Side-chain swaps in an antibody against a Verrucomicrobiota endonuclease

The binder covers a stretch of beta strand and neighbouring helices on an endonuclease from an unclassified Verrucomicrobiota bacterium, a surface that mixes hydrophobic and charged side chains. Every structure and binding effect here is computed by a prediction model, not measured.

Target sequence: MFHVYVLRSSKNGRRYIGSCQNIADRVRQHNNGVSKATRPGIPWSFIHTETFSTRAEAVRKEQYFKTGRGRDELNRLYW

Starting antibody Fv: VH: EVQLVESGAEVKKPGASVKVSCKASGYTFTDHRITWVRQAPGQGLEWMGWISPFSGNTNYAQRLQGRVTMTTDTSTSTAYMELRSLRSDDTAVYYCARYRFLLDGTIIHWLDPWGQGTLVTVSS VL: DIQMTQSPSSLSASVGDRVTITCRASQSVYNFVNWYQQKPGKAPKLLISAASRLESGVPSRFSGSGSGTDFTLTISSLQPDDFATYYCQQMLLEPWTFGQGTKLEIK

Numbering is sequential along each chain. Each mutant is built on, and compared with, the current lead, initially this Fv.

Are Y to F at light position 30 and E to D at light position 94 together a help, a hindrance, or neither for binding?

Prediction: A help. Without the hydroxyl, light F30 gives up a hydrogen bond to the backbone of target A24. It also leaves target V27 but stays against A24 and F46. The shorter light D94 keeps its hydrogen bonds to target T51 and now nestles against E50 and T51, which may explain the gain. This mutant becomes the current lead.

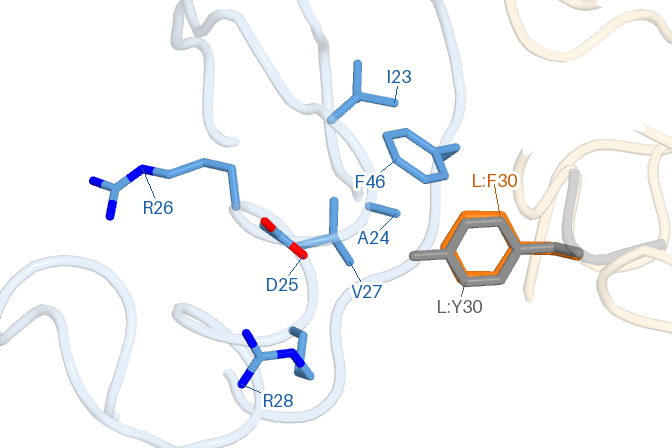
Y to F at light 30, with the old side chain gray, the new one orange, and target residues including A24 and F46 blue. Dashes in these pictures mark polar contacts in a single prediction; the text follows the consensus of the predictions, so the two can differ.

Are R to E at heavy position 33 and W to H at heavy position 50 likely to harm binding?

Prediction: Yes, likely very harmful. In the current lead, heavy R33 touches target L77 and hydrogen-bonds to Y78, while heavy W50 grazes target H48 and E50. The mutant cannot be placed reliably. Reversing a charge near the target's acidic residues is one possible cause.

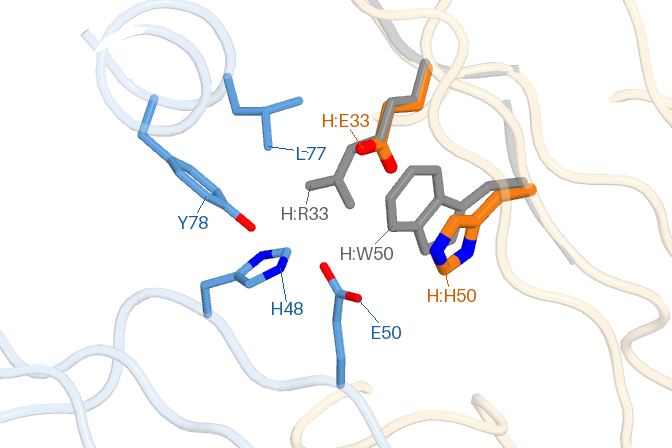
R to E at heavy 33 and W to H at heavy 50, overlaid on the earlier pose near target E50 and Y78.

Do F to Y at heavy position 101 and I to Y at heavy position 107 reduce affinity?

Prediction: Yes, they reduce it. Heavy Y101 stays on target L77 and Y78 and adds a hydrogen bond to the L77 backbone. Heavy Y107 bonds to the backbone of target I47, but heavy 106 and 107 lose their bonds to the backbone of target F46. The added bulk may shift the loop along the strand.

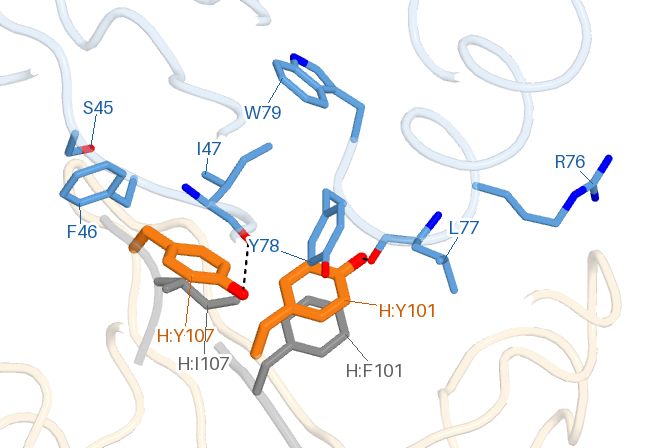
F to Y at heavy 101 and I to Y at heavy 107, near target F46, I47 and Y78.

What is your verdict on F to D at heavy position 54 with L to S at light position 93: help, hindrance, or neither?

Prediction: A large hindrance. Heavy F54 lies against target R76, and light L93 against target H3, I23 and T49. Small polar replacements probably cannot supply that packing, and no dependable binding arrangement emerges.

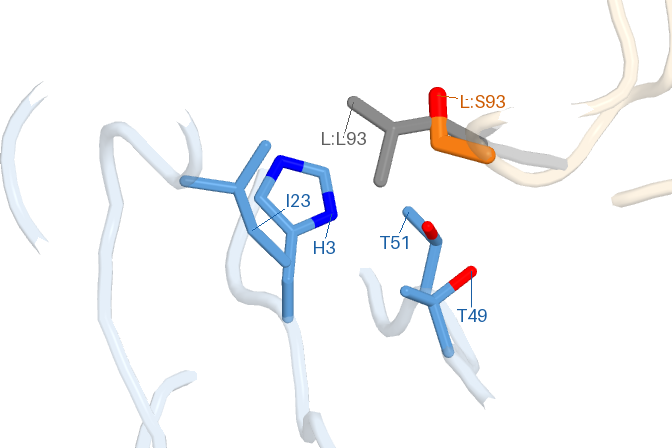
L to S at light 93, overlaid on the earlier pose near target H3 and I23.

Is it likely harmful to combine F to I at heavy position 101, I to T at heavy position 107 and L to R at light position 93?

Prediction: Yes, likely very harmful. The original side chains all make hydrophobic contacts, reaching target L77, Y78, I47 and I23 among others. The mutant's placement is too uncertain to show which swap matters.

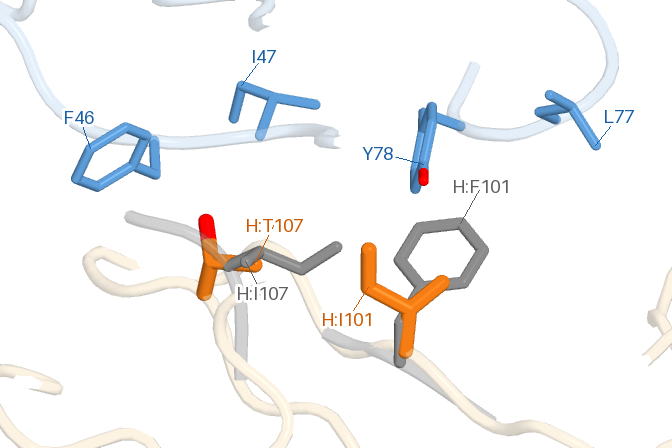
F to I at heavy 101 and I to T at heavy 107, overlaid on the earlier pose near target I47 and Y78.

Does L to R at light position 93 alone reduce affinity?

Prediction: Yes, sharply. This swap is enough to leave the complex without a reliable pose. Long, charged arginine probably fits poorly where leucine meets target H3, I23 and T49. The previous mutant therefore says little about its heavy swaps.

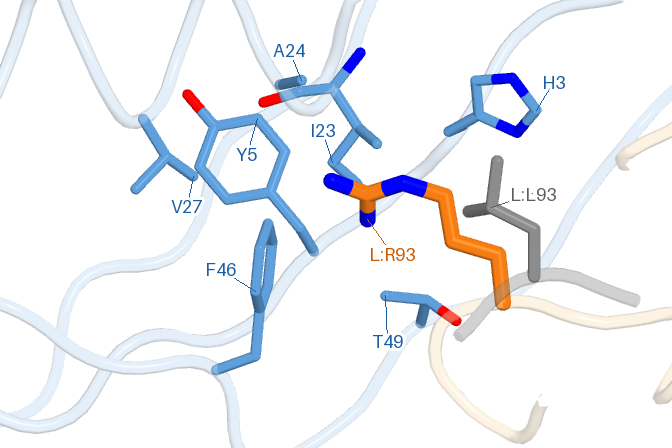
L to R at light 93, overlaid on the earlier pose near target H3, I23 and T49.

Do F to W at light position 30 and L to R at light position 93 help, hinder, or do neither?

Prediction: They hinder greatly. Light F30 rests on target A24 and F46, but with no trustworthy pose, the larger ring's fit is unknown. The arginine alone could account for the result.

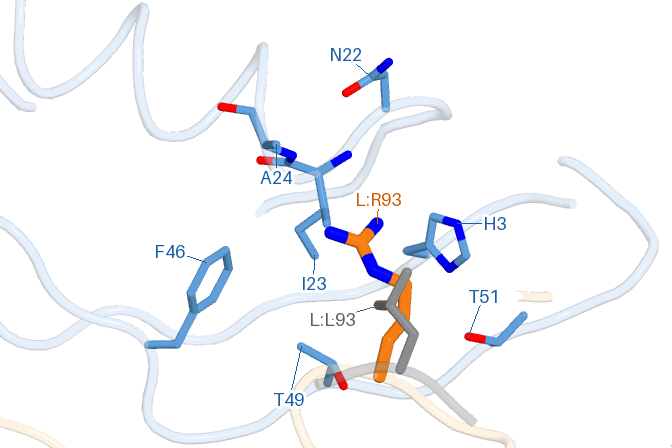
L to R at light 93, overlaid on the earlier pose near target I23 and T49.

Are L to R at light position 92 and L to I at light position 93 likely to harm binding?

Prediction: Yes, likely harmful. The antibody adopts a different pose. Light 92 trades its contact with target F46 and its backbone bond to T49 for a bond to the T51 backbone. Light I93 finds no steady partner, hinting that shape matters here as well as hydrophobicity, though either swap could cause the move.

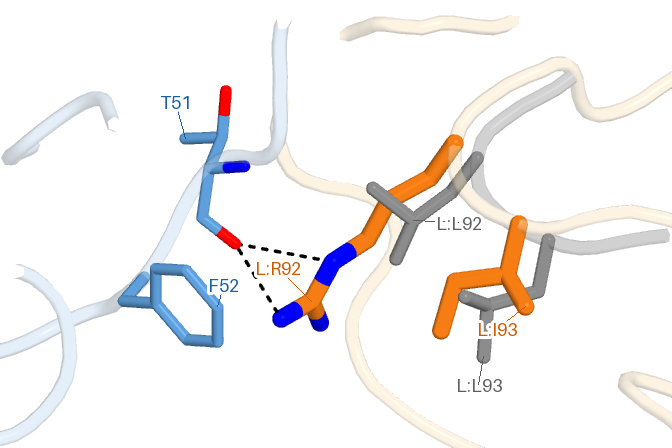
L to R at light 92 and L to I at light 93 near target T51 and F52, with the old binder overlaid on the new pose.

Does F to V at heavy position 101 reduce affinity?

Prediction: Yes, it reduces it. Phenylalanine spans target L77 and Y78, whereas valine reaches only Y78. Heavy T106 and I107 also lose their bonds to the backbone of target F46. Valine seems too short, and new contacts elsewhere with target R8 and V27 do not compensate.

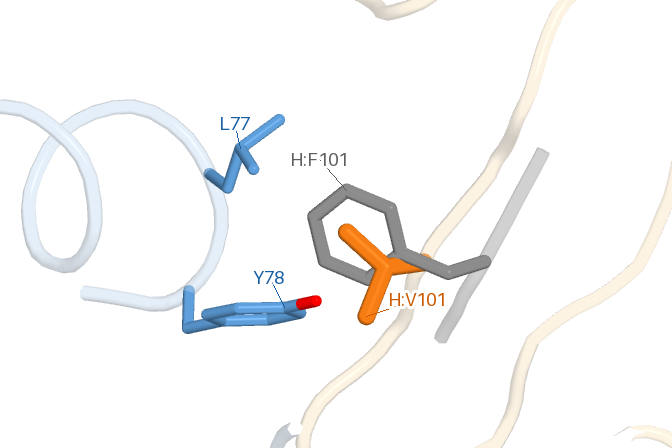
F to V at heavy 101, beside target L77 and Y78.

Help, hindrance, or neither: R to L at heavy position 33, F to D at heavy position 54 and F to I at light position 30?

Prediction: A large hindrance. The swaps remove the arginine bonded to target Y78 and the rings resting on target R76, A24 and F46. The mutant has no convincing placement, and the effects cannot be separated.

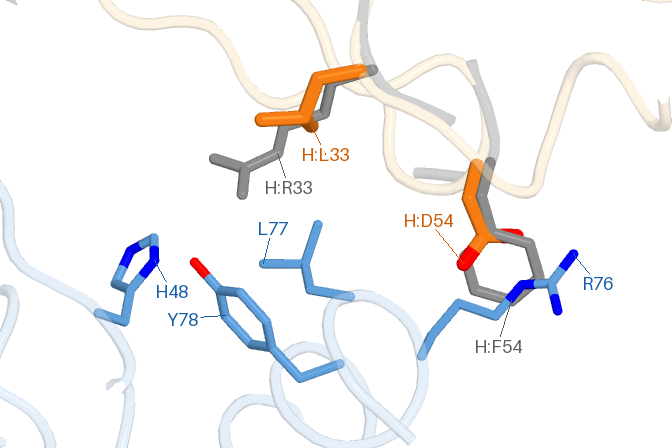
R to L at heavy 33 and F to D at heavy 54, overlaid on the earlier pose near target R76 and Y78.

Are T to G at heavy position 106, L to M at light position 93 and D to E at light position 94 likely to harm binding?

Prediction: Yes, likely very harmful. Heavy G106 loses threonine's bond to the backbone of target F46 and may loosen the loop. Light M93 keeps target H3 and I23 but loses T49. Light E94 still hydrogen-bonds to target T51 but no longer packs against it. These small losses may add up.

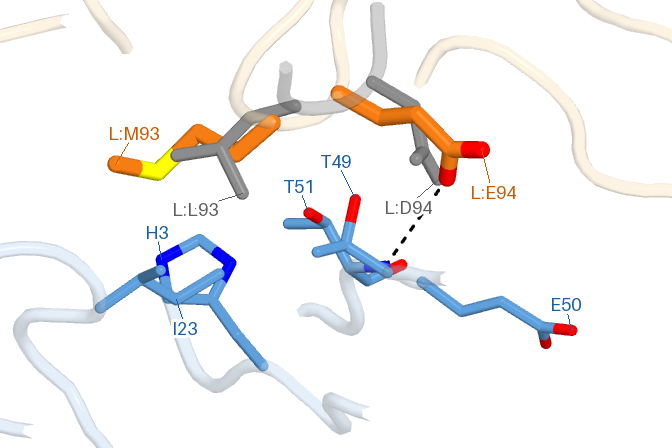
L to M at light 93 and D to E at light 94, near target I23, T49 and T51.

Do T to D at heavy position 30, F to L at heavy position 101 and I to T at heavy position 107 reduce affinity?

Prediction: No, they raise it. Heavy L101 retains target L77 and Y78 and adds I47. Heavy T107 brings a hydroxyl to the strand and bonds to target S45 as well as the F46 backbone, though heavy T106 loses its bond there. Heavy 30 only grazes target R76, before and after. Elsewhere, heavy R33 trades its bond to target Y78 for one to H48 and a salt bridge with E73. No swap can take sole credit, and all three enter the current lead.

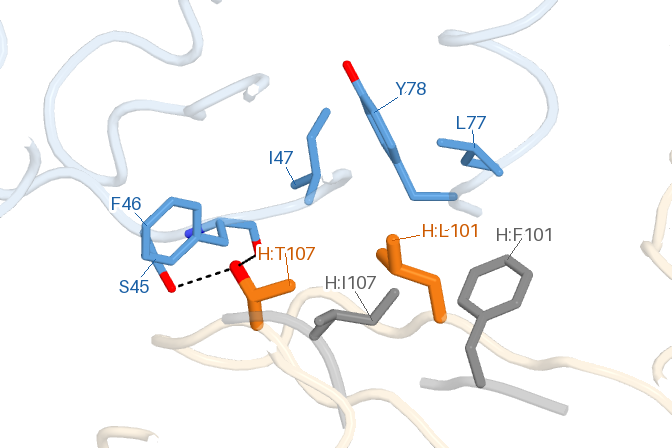
F to L at heavy 101 and I to T at heavy 107, near target S45, I47 and L77.

Is W to Q at heavy position 110 a help, a hindrance, or neither?

Prediction: A help. Neither residue touches the target steadily. Heavy R33 loses its salt bridge with target E73, and heavy T107 its hold on target F46, so the contacts do not explain the gain. The swap joins the current lead.

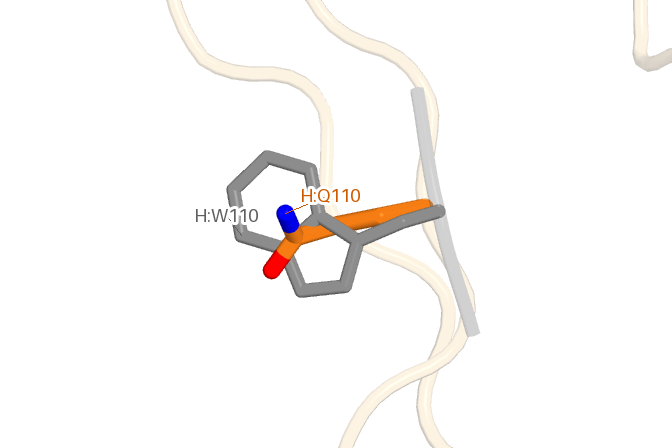
W to Q at heavy 110, with no target residue close enough to draw.

Are D to T at heavy position 30, F to Y at light position 30 and L to R at light position 93 likely to harm binding?

Prediction: Yes, likely very harmful. No reliable pose emerges. The first two swaps restore starting residues near target R76 and A24, so suspicion falls on arginine again replacing the leucine against target I23.

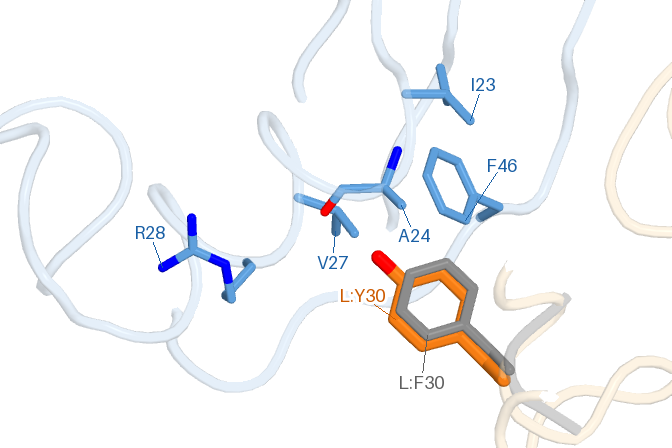
F to Y at light 30, overlaid on the earlier pose near target A24 and V27.

Do F to N at heavy position 54 and L to V at heavy position 101 reduce affinity?

Prediction: Yes, sharply. Heavy F54 covers target D72, E73 and R76 in the current lead, but asparagine keeps only R76. Heavy V101 loses target I47 and L77, keeping Y78. Both smaller side chains appear to leave part of the helix uncovered.

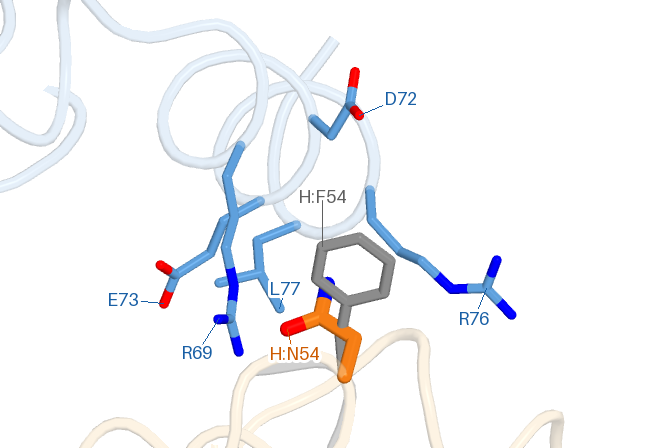
F to N at heavy 54, near target D72, E73 and R76.

What is your verdict on S to K at heavy position 52, F to T at light position 32 and L to Q at light position 93?

Prediction: A large hindrance. Heavy K52 forms a salt bridge with target E73, which serine only brushes, and light T32 still touches target F46. However, light Q93 keeps only target I23, losing H3 and T49. Poorer hydrophobic packing may outweigh the new charge pair.

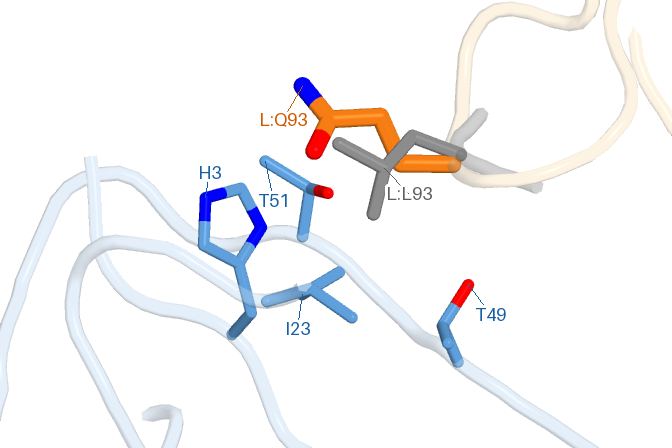
L to Q at light 93, near target H3, I23 and T49.

Is F to I at heavy position 54 likely to harm binding?

Prediction: Yes, likely harmful. Isoleucine keeps target R76 but loses D72 and E73. A broad, flat ring seems to cover this charged helix face better than a branched side chain does.

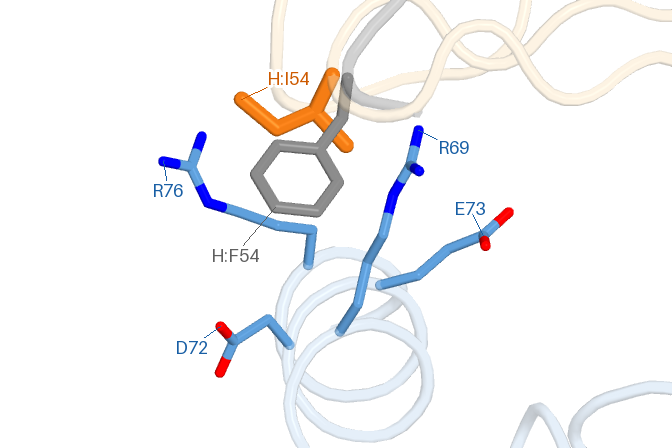
F to I at heavy 54, near target D72, E73 and R76.

The best design carries light F30 and D94 with heavy D30, L101, T107 and Q110. Its interface is modelled with confidence, and its predicted binding is far better than the starting design's.

Final sequence: VH: EVQLVESGAEVKKPGASVKVSCKASGYTFDDHRITWVRQAPGQGLEWMGWISPFSGNTNYAQRLQGRVTMTTDTSTSTAYMELRSLRSDDTAVYYCARYRLLLDGTTIHQLDPWGQGTLVTVSS VL: DIQMTQSPSSLSASVGDRVTITCRASQSVFNFVNWYQQKPGKAPKLLISAASRLESGVPSRFSGSGSGTDFTLTISSLQPDDFATYYCQQMLLDPWTFGQGTKLEIK

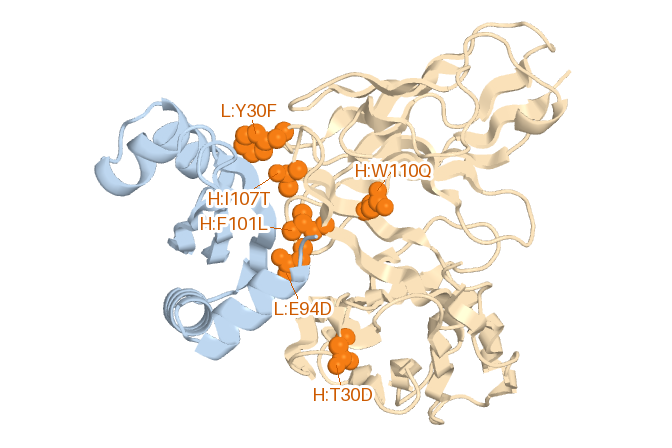
The final complex, with the target pale blue, the binder pale orange and the changed side chains as orange spheres.

For this target, the predictions favor leucine at light 93 against target H3, I23 and T49, phenylalanine at heavy 54 across target D72, E73 and R76, and a hydrophobic residue such as leucine at heavy 101, long enough to reach target L77 as well as Y78. Around target F46, the favored design keeps hydrophobic light F30, F32 and L92. Its short polar residues, heavy T107 and light D94, bond to target S45 and T51, although each is supported only by combined swaps. It also keeps heavy D31 paired with target R76 and heavy R33 bonded to target H48, and prefers glutamine to tryptophan at heavy 110 for no evident reason.

The predictions argue most directly against arginine at light 93, valine at heavy 101 and isoleucine at heavy 54. Combined swaps also caution against replacing heavy R33, putting small polar residues at heavy 54, or exchanging light L93 even for a similar side chain.